The target is a bacterial DUF1330 domain-containing protein.

Target sequence: MPKAYVMIHLEVTNEEEFASGFASKIPGLLAEFGGKALVPRNTEVSILENQVTGRQADVHTIFEFPDRDSALAWYNSDQYQAIRPNRTNNTANTYFAIVDGVDD

Starting minibinder: SVAEKIKGFSPDQLEFVREITEKTKENYRNYYGKDISPEELEATLMEYLKNFPKRFRGHMKKKRAMEKSGLGPSKN

Folding the sequences together gives this model.
Amino acid sequence: MPKAYVMIHLEVTNEEEFASGFASKIPGLLAEFGGKALVPRNTEVSILENQVTGRQADVHTIFEFPDRDSALAWYNSDQYQAIRPNRTNNTANTYFAIVDGVDD
Amino acid sequence: SVAEKIKGFSPDQLEFVREITEKTKENYRNYYGKDISPEELEATLMEYLKNFPKRFRGHMKKKRAMEKSGLGPSKN
């Protein structure tokens, strides 16, 4: 059963509200669902090509989960959904996807 | 406090709390590039403990199911 990876690219429009209301809660919530953060929130970014018009993603994040069902349980949890508005209201141009890794 | 909330927890409950605590520290380090402060860890765990009975029951249900997974409907 392959691991699942959550890939997130977004532009932060209100750093204070995003940090306090959403990002600050992510490490514990990931742990609850077996998730692991693979990329620092403020990691250095080298943008080599960008064909997405009008988009300037500030945050590039990858979470690893044991399987797709765990990632979906995290996303659909009451706990995540309660903080989700603190992301959606304070970010723009968000890409947020779950993909399967290679089978082990 | 977390110490007050876990007073009287069983060994299985304490082990589960310890597991979540260590995973939280690891995720915080990976996500922020620095160790979580004692104050932030306390706040994070207090939030987790609000729903602990439900989470622990789910944990134990999964643990017991895994212990029996090799027996299935047939032992073959």
């Amino acid at each position: 059963m392959p691991k699942a990876y959550v890939m997130i690219h977004l532009e932060v429009t209100n750093e204070e509200e995003f940090a306090s209301g959403f990002a600050s809660k992510i490490p514990g919530l990931l742990a609850e669902f077996g998730g692991k953060a693979l990329v620092p929130r403020n990691t250095e970014v080298s943008i080599l090509e960008n064909q997405v018009t009008g988009r300037q993603a500030d945050v590039h994040t990858i979470f690893e989960f044991p399987d797709r069902d765990s990632a979906l349980a995290w996303y659909n949890s009451d706990q995540y959904q309660a903080i989700r508005p603190n992301r959606t209201n304070n970010t723009a141009n968000t890409y947020f996807a779950i993909v399967d890794g290679v089978d082990d | 406090s977390v110490a007050e909330k876990i007073k009287g927890f069983s060994p299985d409950q304490l082990e589960f709390v310890r597991e979540i605590t260590e995973k939280t520290k690891e995720n915080y380090r990976n996500y922020y590039g620095k160790d979580i402060s004692p104050e932030e860890l306390e706040a994070t765990l207090m939030e987790y403990l609000k729903n602990f009975p439900k989470r622990f029951r789910g944990h134990m249900k999964k643990k017991r199911a895994m212990e029996k997974s090799g027996l299935g409907p047939s032992k073959n």

Every structure and binding outcome here is a computer prediction, and none has been measured.

## Mutant 1: K62R

Q: Does K62R weaken or strengthen binding to the target?

A: It greatly strengthens predicted binding. In the binder's fourth helix, Lys62 has no steady partner, whereas Arg62 lies against the target's Phe33. Arginine's flat guanidinium group suits an aromatic neighbour, which may explain the gain. The binder's Lys54 also picks up a salt bridge to the target's Asp78. This mutant becomes the parent sequence, the best design so far, on which the next mutations are made.

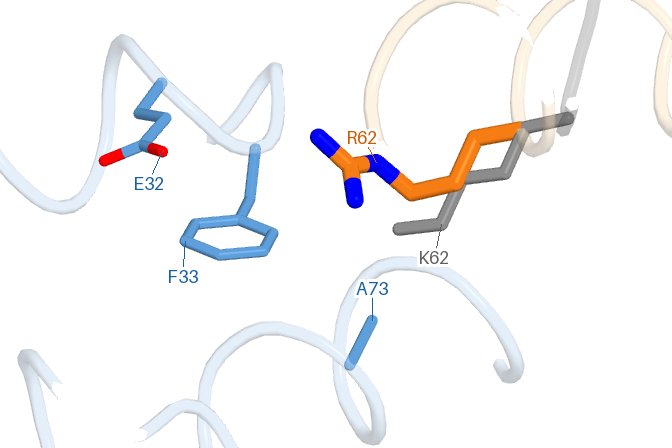
K62R beside target Glu32, Phe33 and Ala73, with the old binder laid onto the new pose (old side chain gray, new one orange, target residues blue). Throughout, dashed lines are the polar contacts of just the one model drawn; some don't hold up in repeat predictions, and the text doesn't count them.

## Mutant 2: E26R+R55Y+R62K

Q: What's E26R+R55Y+R62K likely to do to binding?

A: Likely diminish it severely. The mutant cannot be placed reliably on the target, so only the old contacts offer clues. The binder gives up Arg55's salt bridge to target Glu32 and Arg62's contact with target Phe33, while E26R puts a positive charge near target Lys36. Any of these could contribute.

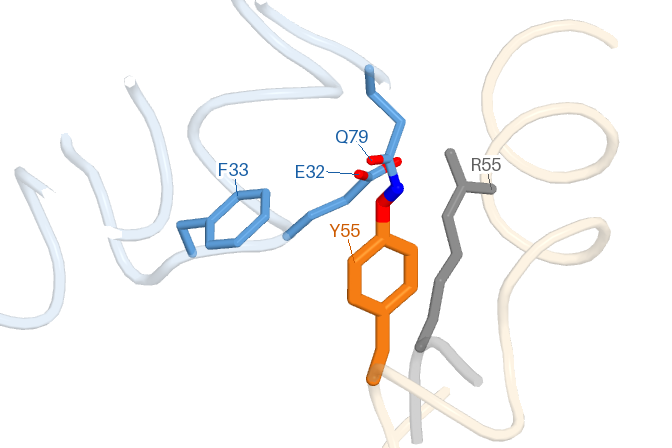
R55Y with target Glu32, Phe33 and Gln79.

## Mutant 3: S69K

Q: Does S69K improve recognition of the target?

A: Yes, predicted recognition improves. The binder's Ser69, in helix 4, only grazes the target's Met1. Lys69 rests against that methionine and forms salt bridges with the target's Asp67 and Asp69, so a long, positive side chain seems to suit this acidic patch. S69K joins the parent sequence.

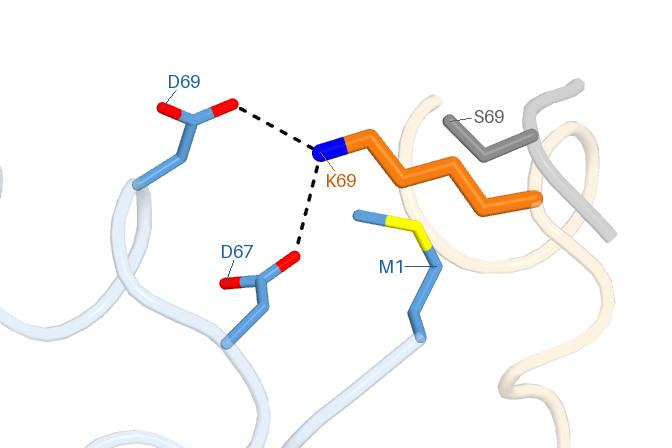
S69K with target Met1, Asp67 and Asp69.

## Mutant 4: K23L

Q: Is K23L likely to harm binding?

A: No, it is likely beneficial. In the binder's second helix, Lys23 contacts only the target's Ala31, while Leu23 also reaches Gly34 and Lys36. Leucine plausibly covers this surface better, and it removes a positive charge near a target lysine.

Other contacts shift too. The binder's Asn27 trades packing against target Leu30 for Ala37, its Tyr48 meets target Gly28, and its Met66 meets target Asp67, while its Arg62 loses a hydrogen bond to the backbone of target Glu32. K23L is carried forward.

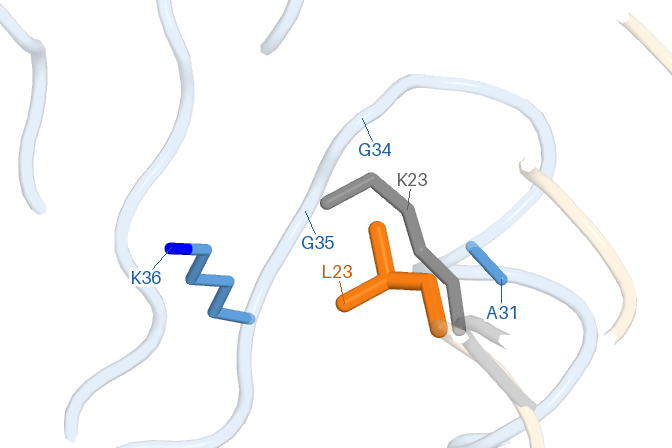
K23L with target Ala31, Gly34, Gly35 and Lys36.

## Mutant 5: K69R

Q: Is it fair to say that K69R outperforms the parent sequence?

A: No, predicted binding is on par. The binder's Arg69 keeps the contact with target Met1 and the salt bridge to target Asp67, but lacks the one to target Asp69. Either positive side chain appears to serve about equally well, and Lys69 stays.

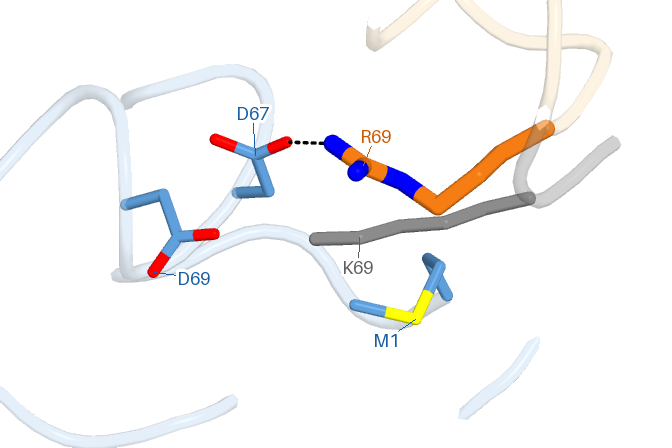
K69R with target Met1, Asp67 and Asp69.

## Mutant 6: I20V

Q: Does I20V weaken or strengthen binding?

A: It strengthens modelled binding. Ile20, in the binder's helix 2, touches the target's Ala31 and Glu32, while the smaller Val20 touches only Ala31. The binder's Tyr48 also loses its packing and backbone hydrogen bond with target Gly28. These losses don't explain the improvement, but I20V enters the parent sequence.

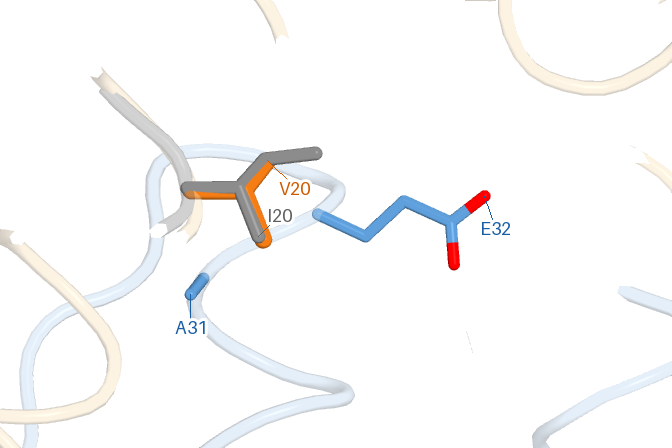
I20V with target Ala31 and Glu32.

## Mutant 7: K75S

Q: What's K75S likely to do to binding?

A: Likely nothing. Position 75 sits in a loop near the binder's C-terminus, where neither lysine nor serine makes a lasting contact with the target. The parent sequence is unchanged.

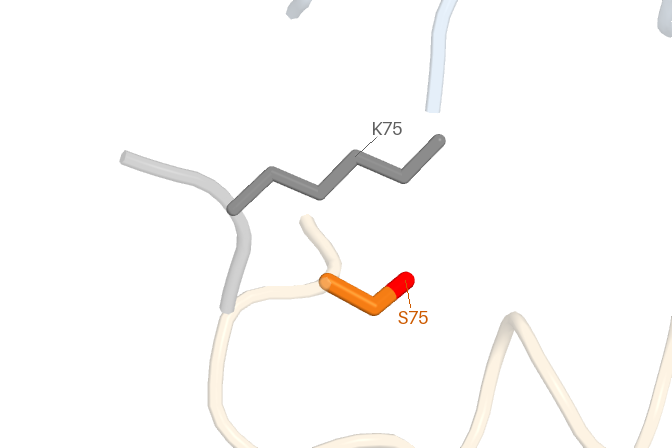
K75S, with the old binder laid onto the new pose and no target residue close enough to draw.

## Mutant 8: L23Q+T24W+R62W

Q: Does L23Q+T24W+R62W improve recognition of the target?

A: No, predicted recognition is far worse. The binder's Gln23 keeps target Ala31 and Lys36 but loses Gly34. Its Trp24 covers target Pro27 as well as Gly28, and its Trp62 spreads from target Phe33 to Gly34 and Ser70, hydrogen bonding to the serine.

The surroundings rearrange as well. Among other shifts, the binder's Val20 moves from target Ala31 to Glu32, and its Asn27 and Arg55 stop packing against target Ala37 and Glu32, respectively. The bulky tryptophans may disturb the fit even as they add contacts, though no single mutation can be blamed.

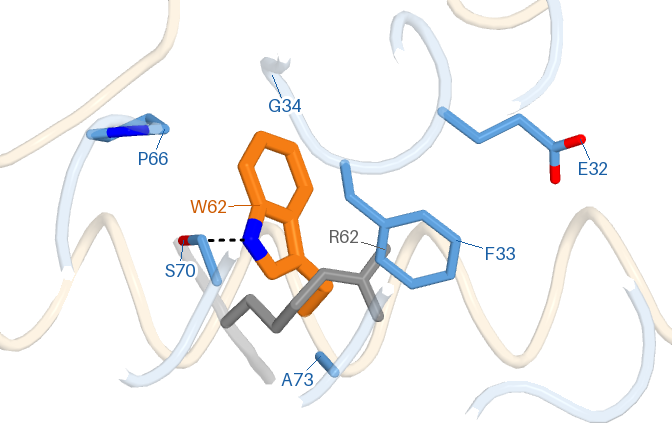
R62W with target Glu32, Phe33, Gly34, Pro66, Ser70 and Ala73.

## Mutant 9: N27W

Q: Is N27W likely to harm binding?

A: Yes, it is likely very harmful. The binder's Asn27, in helix 2, hydrogen bonds to the target backbone at Pro27, Gly35 and Ala37, and nestles against Pro27, Lys36 and Ala37. With tryptophan there, no dependable bound arrangement emerges. A small amide can both donate and accept hydrogen bonds, and a large indole ring probably neither fits this space nor replaces that network.

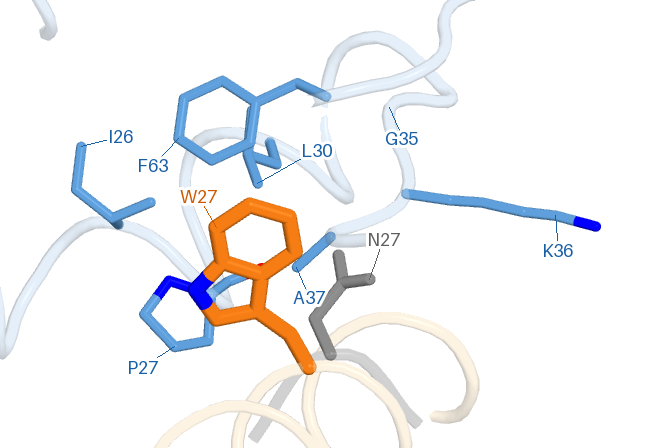
N27W, laid onto the earlier design's pose, with target Ile26, Pro27, Leu30, Gly35, Lys36, Ala37 and Phe63.

## Mutant 10: Y32K

Q: Is it fair to say that Y32K outperforms the parent sequence?

A: No, the two are on par in computed binding. Tyr32, in the binder's helix 2, hydrogen bonds to the backbone of target Ala23 and Ser24, whereas Lys32 merely brushes Ser24. Meanwhile the binder's Tyr31 gains contact with target Phe63, and its Met66 loses target Met1. Tyr32's hydrogen bonds appear dispensable, or their loss is offset. The mutation is not kept.

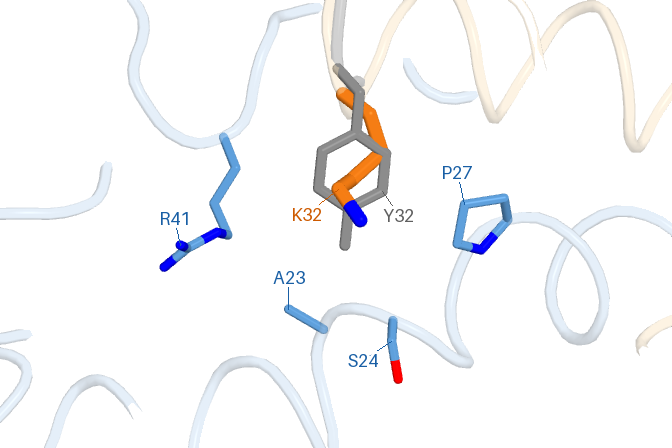
Y32K with target Ala23, Ser24, Pro27 and Arg41.

## Mutant 11: K69R with Val20

Q: Now that the parent sequence carries Val20, does K69R weaken or strengthen binding?

A: Neither; predicted binding holds steady. This time the binder's Arg69 matches lysine's contacts with target Met1, Asp67 and Asp69, although its Met66 loses touch with Met1. With or without the salt bridge to target Asp69, arginine shows no advantage.

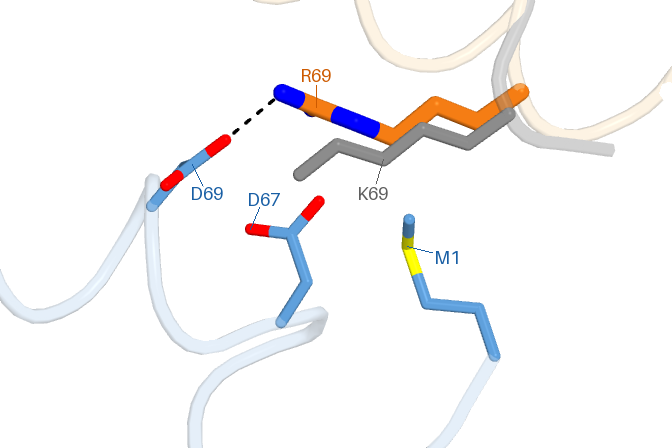
K69R beside target Met1, Asp67 and Asp69.

## Mutant 12: L23V

Q: What's L23V likely to do to binding?

A: Likely diminish it. The binder's Val23 still touches target Ala31 but no longer reaches Gly34 or Lys36. Its Asn27 also loses packing against target Ala37, and its Met66 against target Met1 and Asp67. Valine and leucine are both hydrophobic, so leucine's extra reach seems to matter. Since the longer lysine also trails leucine, length alone is probably not enough.

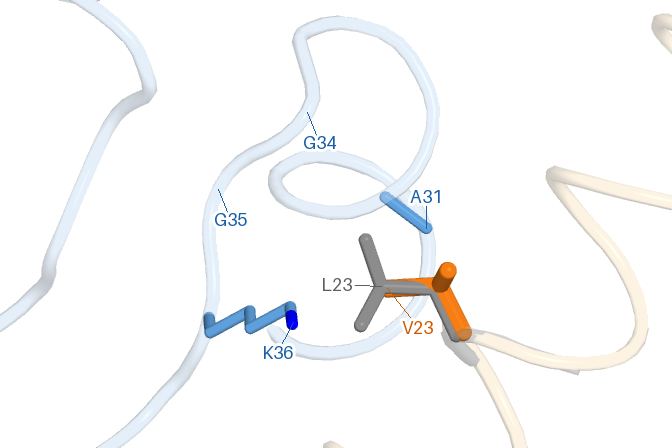
L23V with target Ala31, Gly34, Gly35 and Lys36.

## Mutant 13: T24I

Q: Does T24I improve recognition of the target?

A: No, modelled recognition worsens. At this position in the binder's helix 2, threonine and isoleucine both sit against target Gly28, but in the mutant the binder's Asn27 loses its packing against target Ala37. Replacing a hydroxyl with a larger nonpolar group may nudge the helix out of place, a reading that also fits the mutant containing T24W.

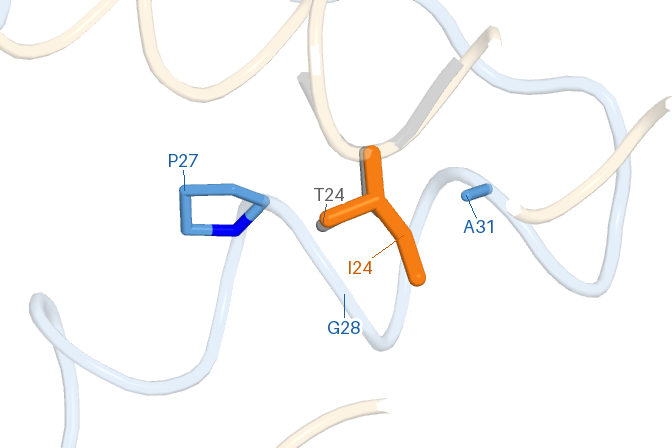
T24I with target Pro27, Gly28 and Ala31.

## Mutant 14: V20E+L23R+E26K

Q: Is V20E+L23R+E26K likely to harm binding?

A: Yes, the expected harm is large. No trustworthy complex is predicted, so the new contacts are unknown. In the parent sequence, Val20 and Leu23 cover target Ala31, and Glu26 lightly touches target Lys36. The mutant puts charges on that nonpolar contact and brings positive side chains near the target lysine. Both could hurt, but their effects cannot be separated here.

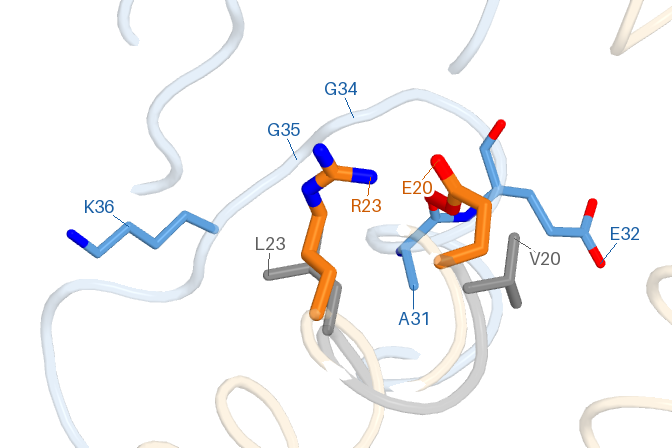
L23R and V20E with target Ala31, Glu32, Gly34, Gly35 and Lys36.

## Mutant 15: Y48L+K69S+K75S

Q: Is it fair to say that Y48L+K69S+K75S outperforms the parent sequence?

A: Yes, it is predicted to bind better. Leu48, in the binder's helix 3, lies against target Glu32 just as tyrosine does. The binder's Ser69 gives up the salt bridges to target Asp67 and Asp69 and only skims Met1, which the binder's Met66 also leaves. Its Ser75 has no steady partner.

K75S alone is neutral, and serine at 69 trails lysine in an earlier parent sequence, so Y48L is a tempting explanation. It is never tested alone, however, and the contacts don't account for the gain. All three mutations are carried forward.

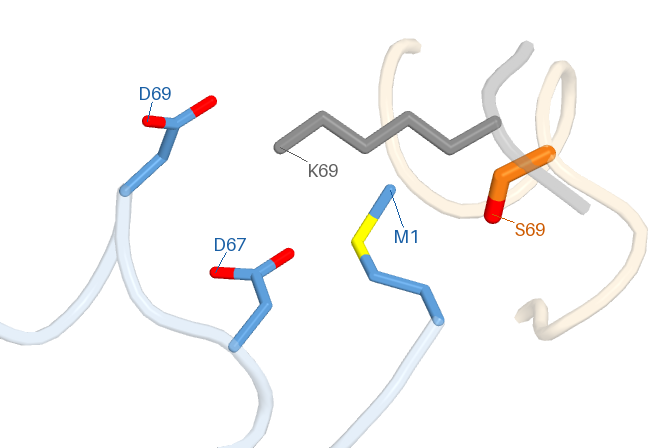
K69S with target Met1, Asp67 and Asp69.

## Mutant 16: R55K

Q: Does R55K weaken or strengthen binding?

A: Neither; computed binding is about the same. In the binder's helix 4, Lys55 keeps arginine's packing against target Glu32 and Gln79 but loses the salt bridge to Glu32. The binder's Asn30 also stops packing against target Ala37. The salt bridge seems inessential, at least while a long, positive side chain remains. Arg55 stays.

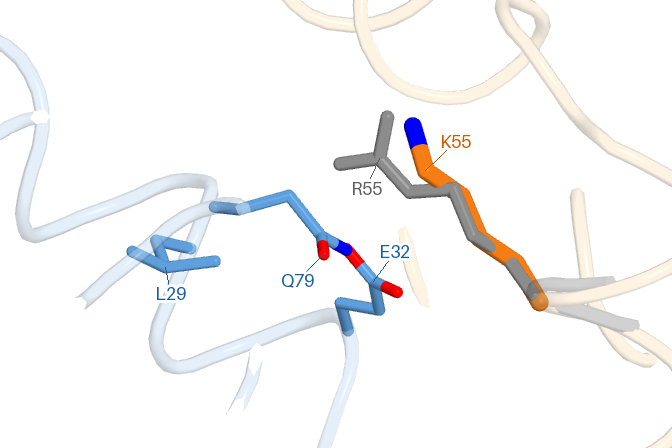
R55K with target Leu29, Glu32 and Gln79.

## Mutant 17: K54A

Q: What's K54A likely to do to binding?

A: Likely nothing. Lys54, also in the binder's helix 4, forms a salt bridge with target Asp78, while Ala54 makes no stable contact. Charge pairs often add little when water competes for them, and this one is probably not the source of the gain from K62R. The parent sequence keeps Lys54.

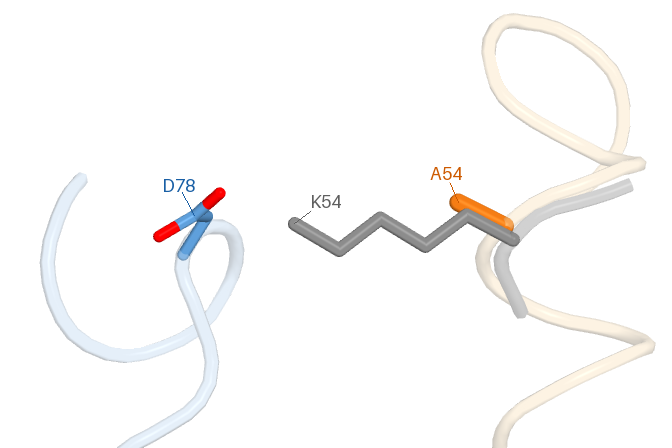
K54A with target Asp78.

## The resulting design

The best design overall is mutant 15, which is predicted to bind far better than the start and has a confidently modelled interface. It differs from the start by I20V+K23L+Y48L+K62R+K75S, with binder position 69 back at serine.

Final sequence: SVAEKIKGFSPDQLEFVREVTELTKENYRNYYGKDISPEELEATLMELLKNFPKRFRGHMKRKRAMEKSGLGPSSN

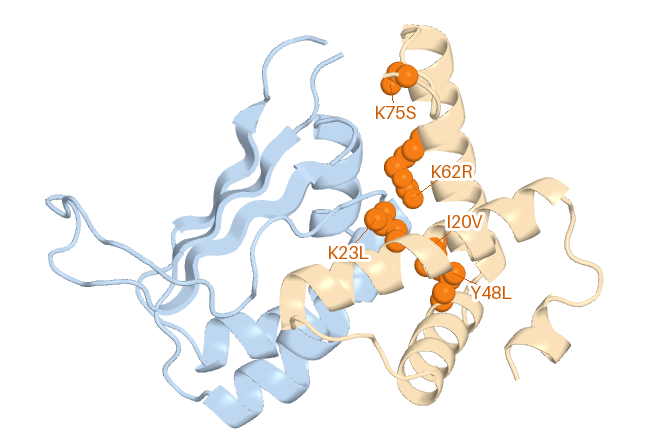
The whole final complex, with the target pale blue, the binder pale orange and the side chains that differ from the start as orange spheres.

## What this target wants from a binder

The predictions favor a close fit between the binder's helix 2 and the target stretch from Ala23 to Arg41. At its centre is the binder's Asn27, whose small amide bonds to the target backbone. Around it, the binder does best with leucine at 23, threonine over isoleucine at 24, and valine over isoleucine at 20. Its Tyr28, Asn30 and Tyr31 extend the interface but are untested, while position 32 tolerates lysine.

On the binder's helix 4, the clearest preference is arginine over lysine at 62, against target Phe33. Position 55 accepts either near target Glu32, and the salt bridges from positions 54 and 69 appear optional. Leucine at 48, in helix 3, is favored as part of a combination.

The predictions argue against adding bulk at binder positions 24 and 27 or shortening Leu23. On the less direct evidence of combined mutations, they also discourage placing charges over the target's Ala31 or positive side chains beside its Lys36.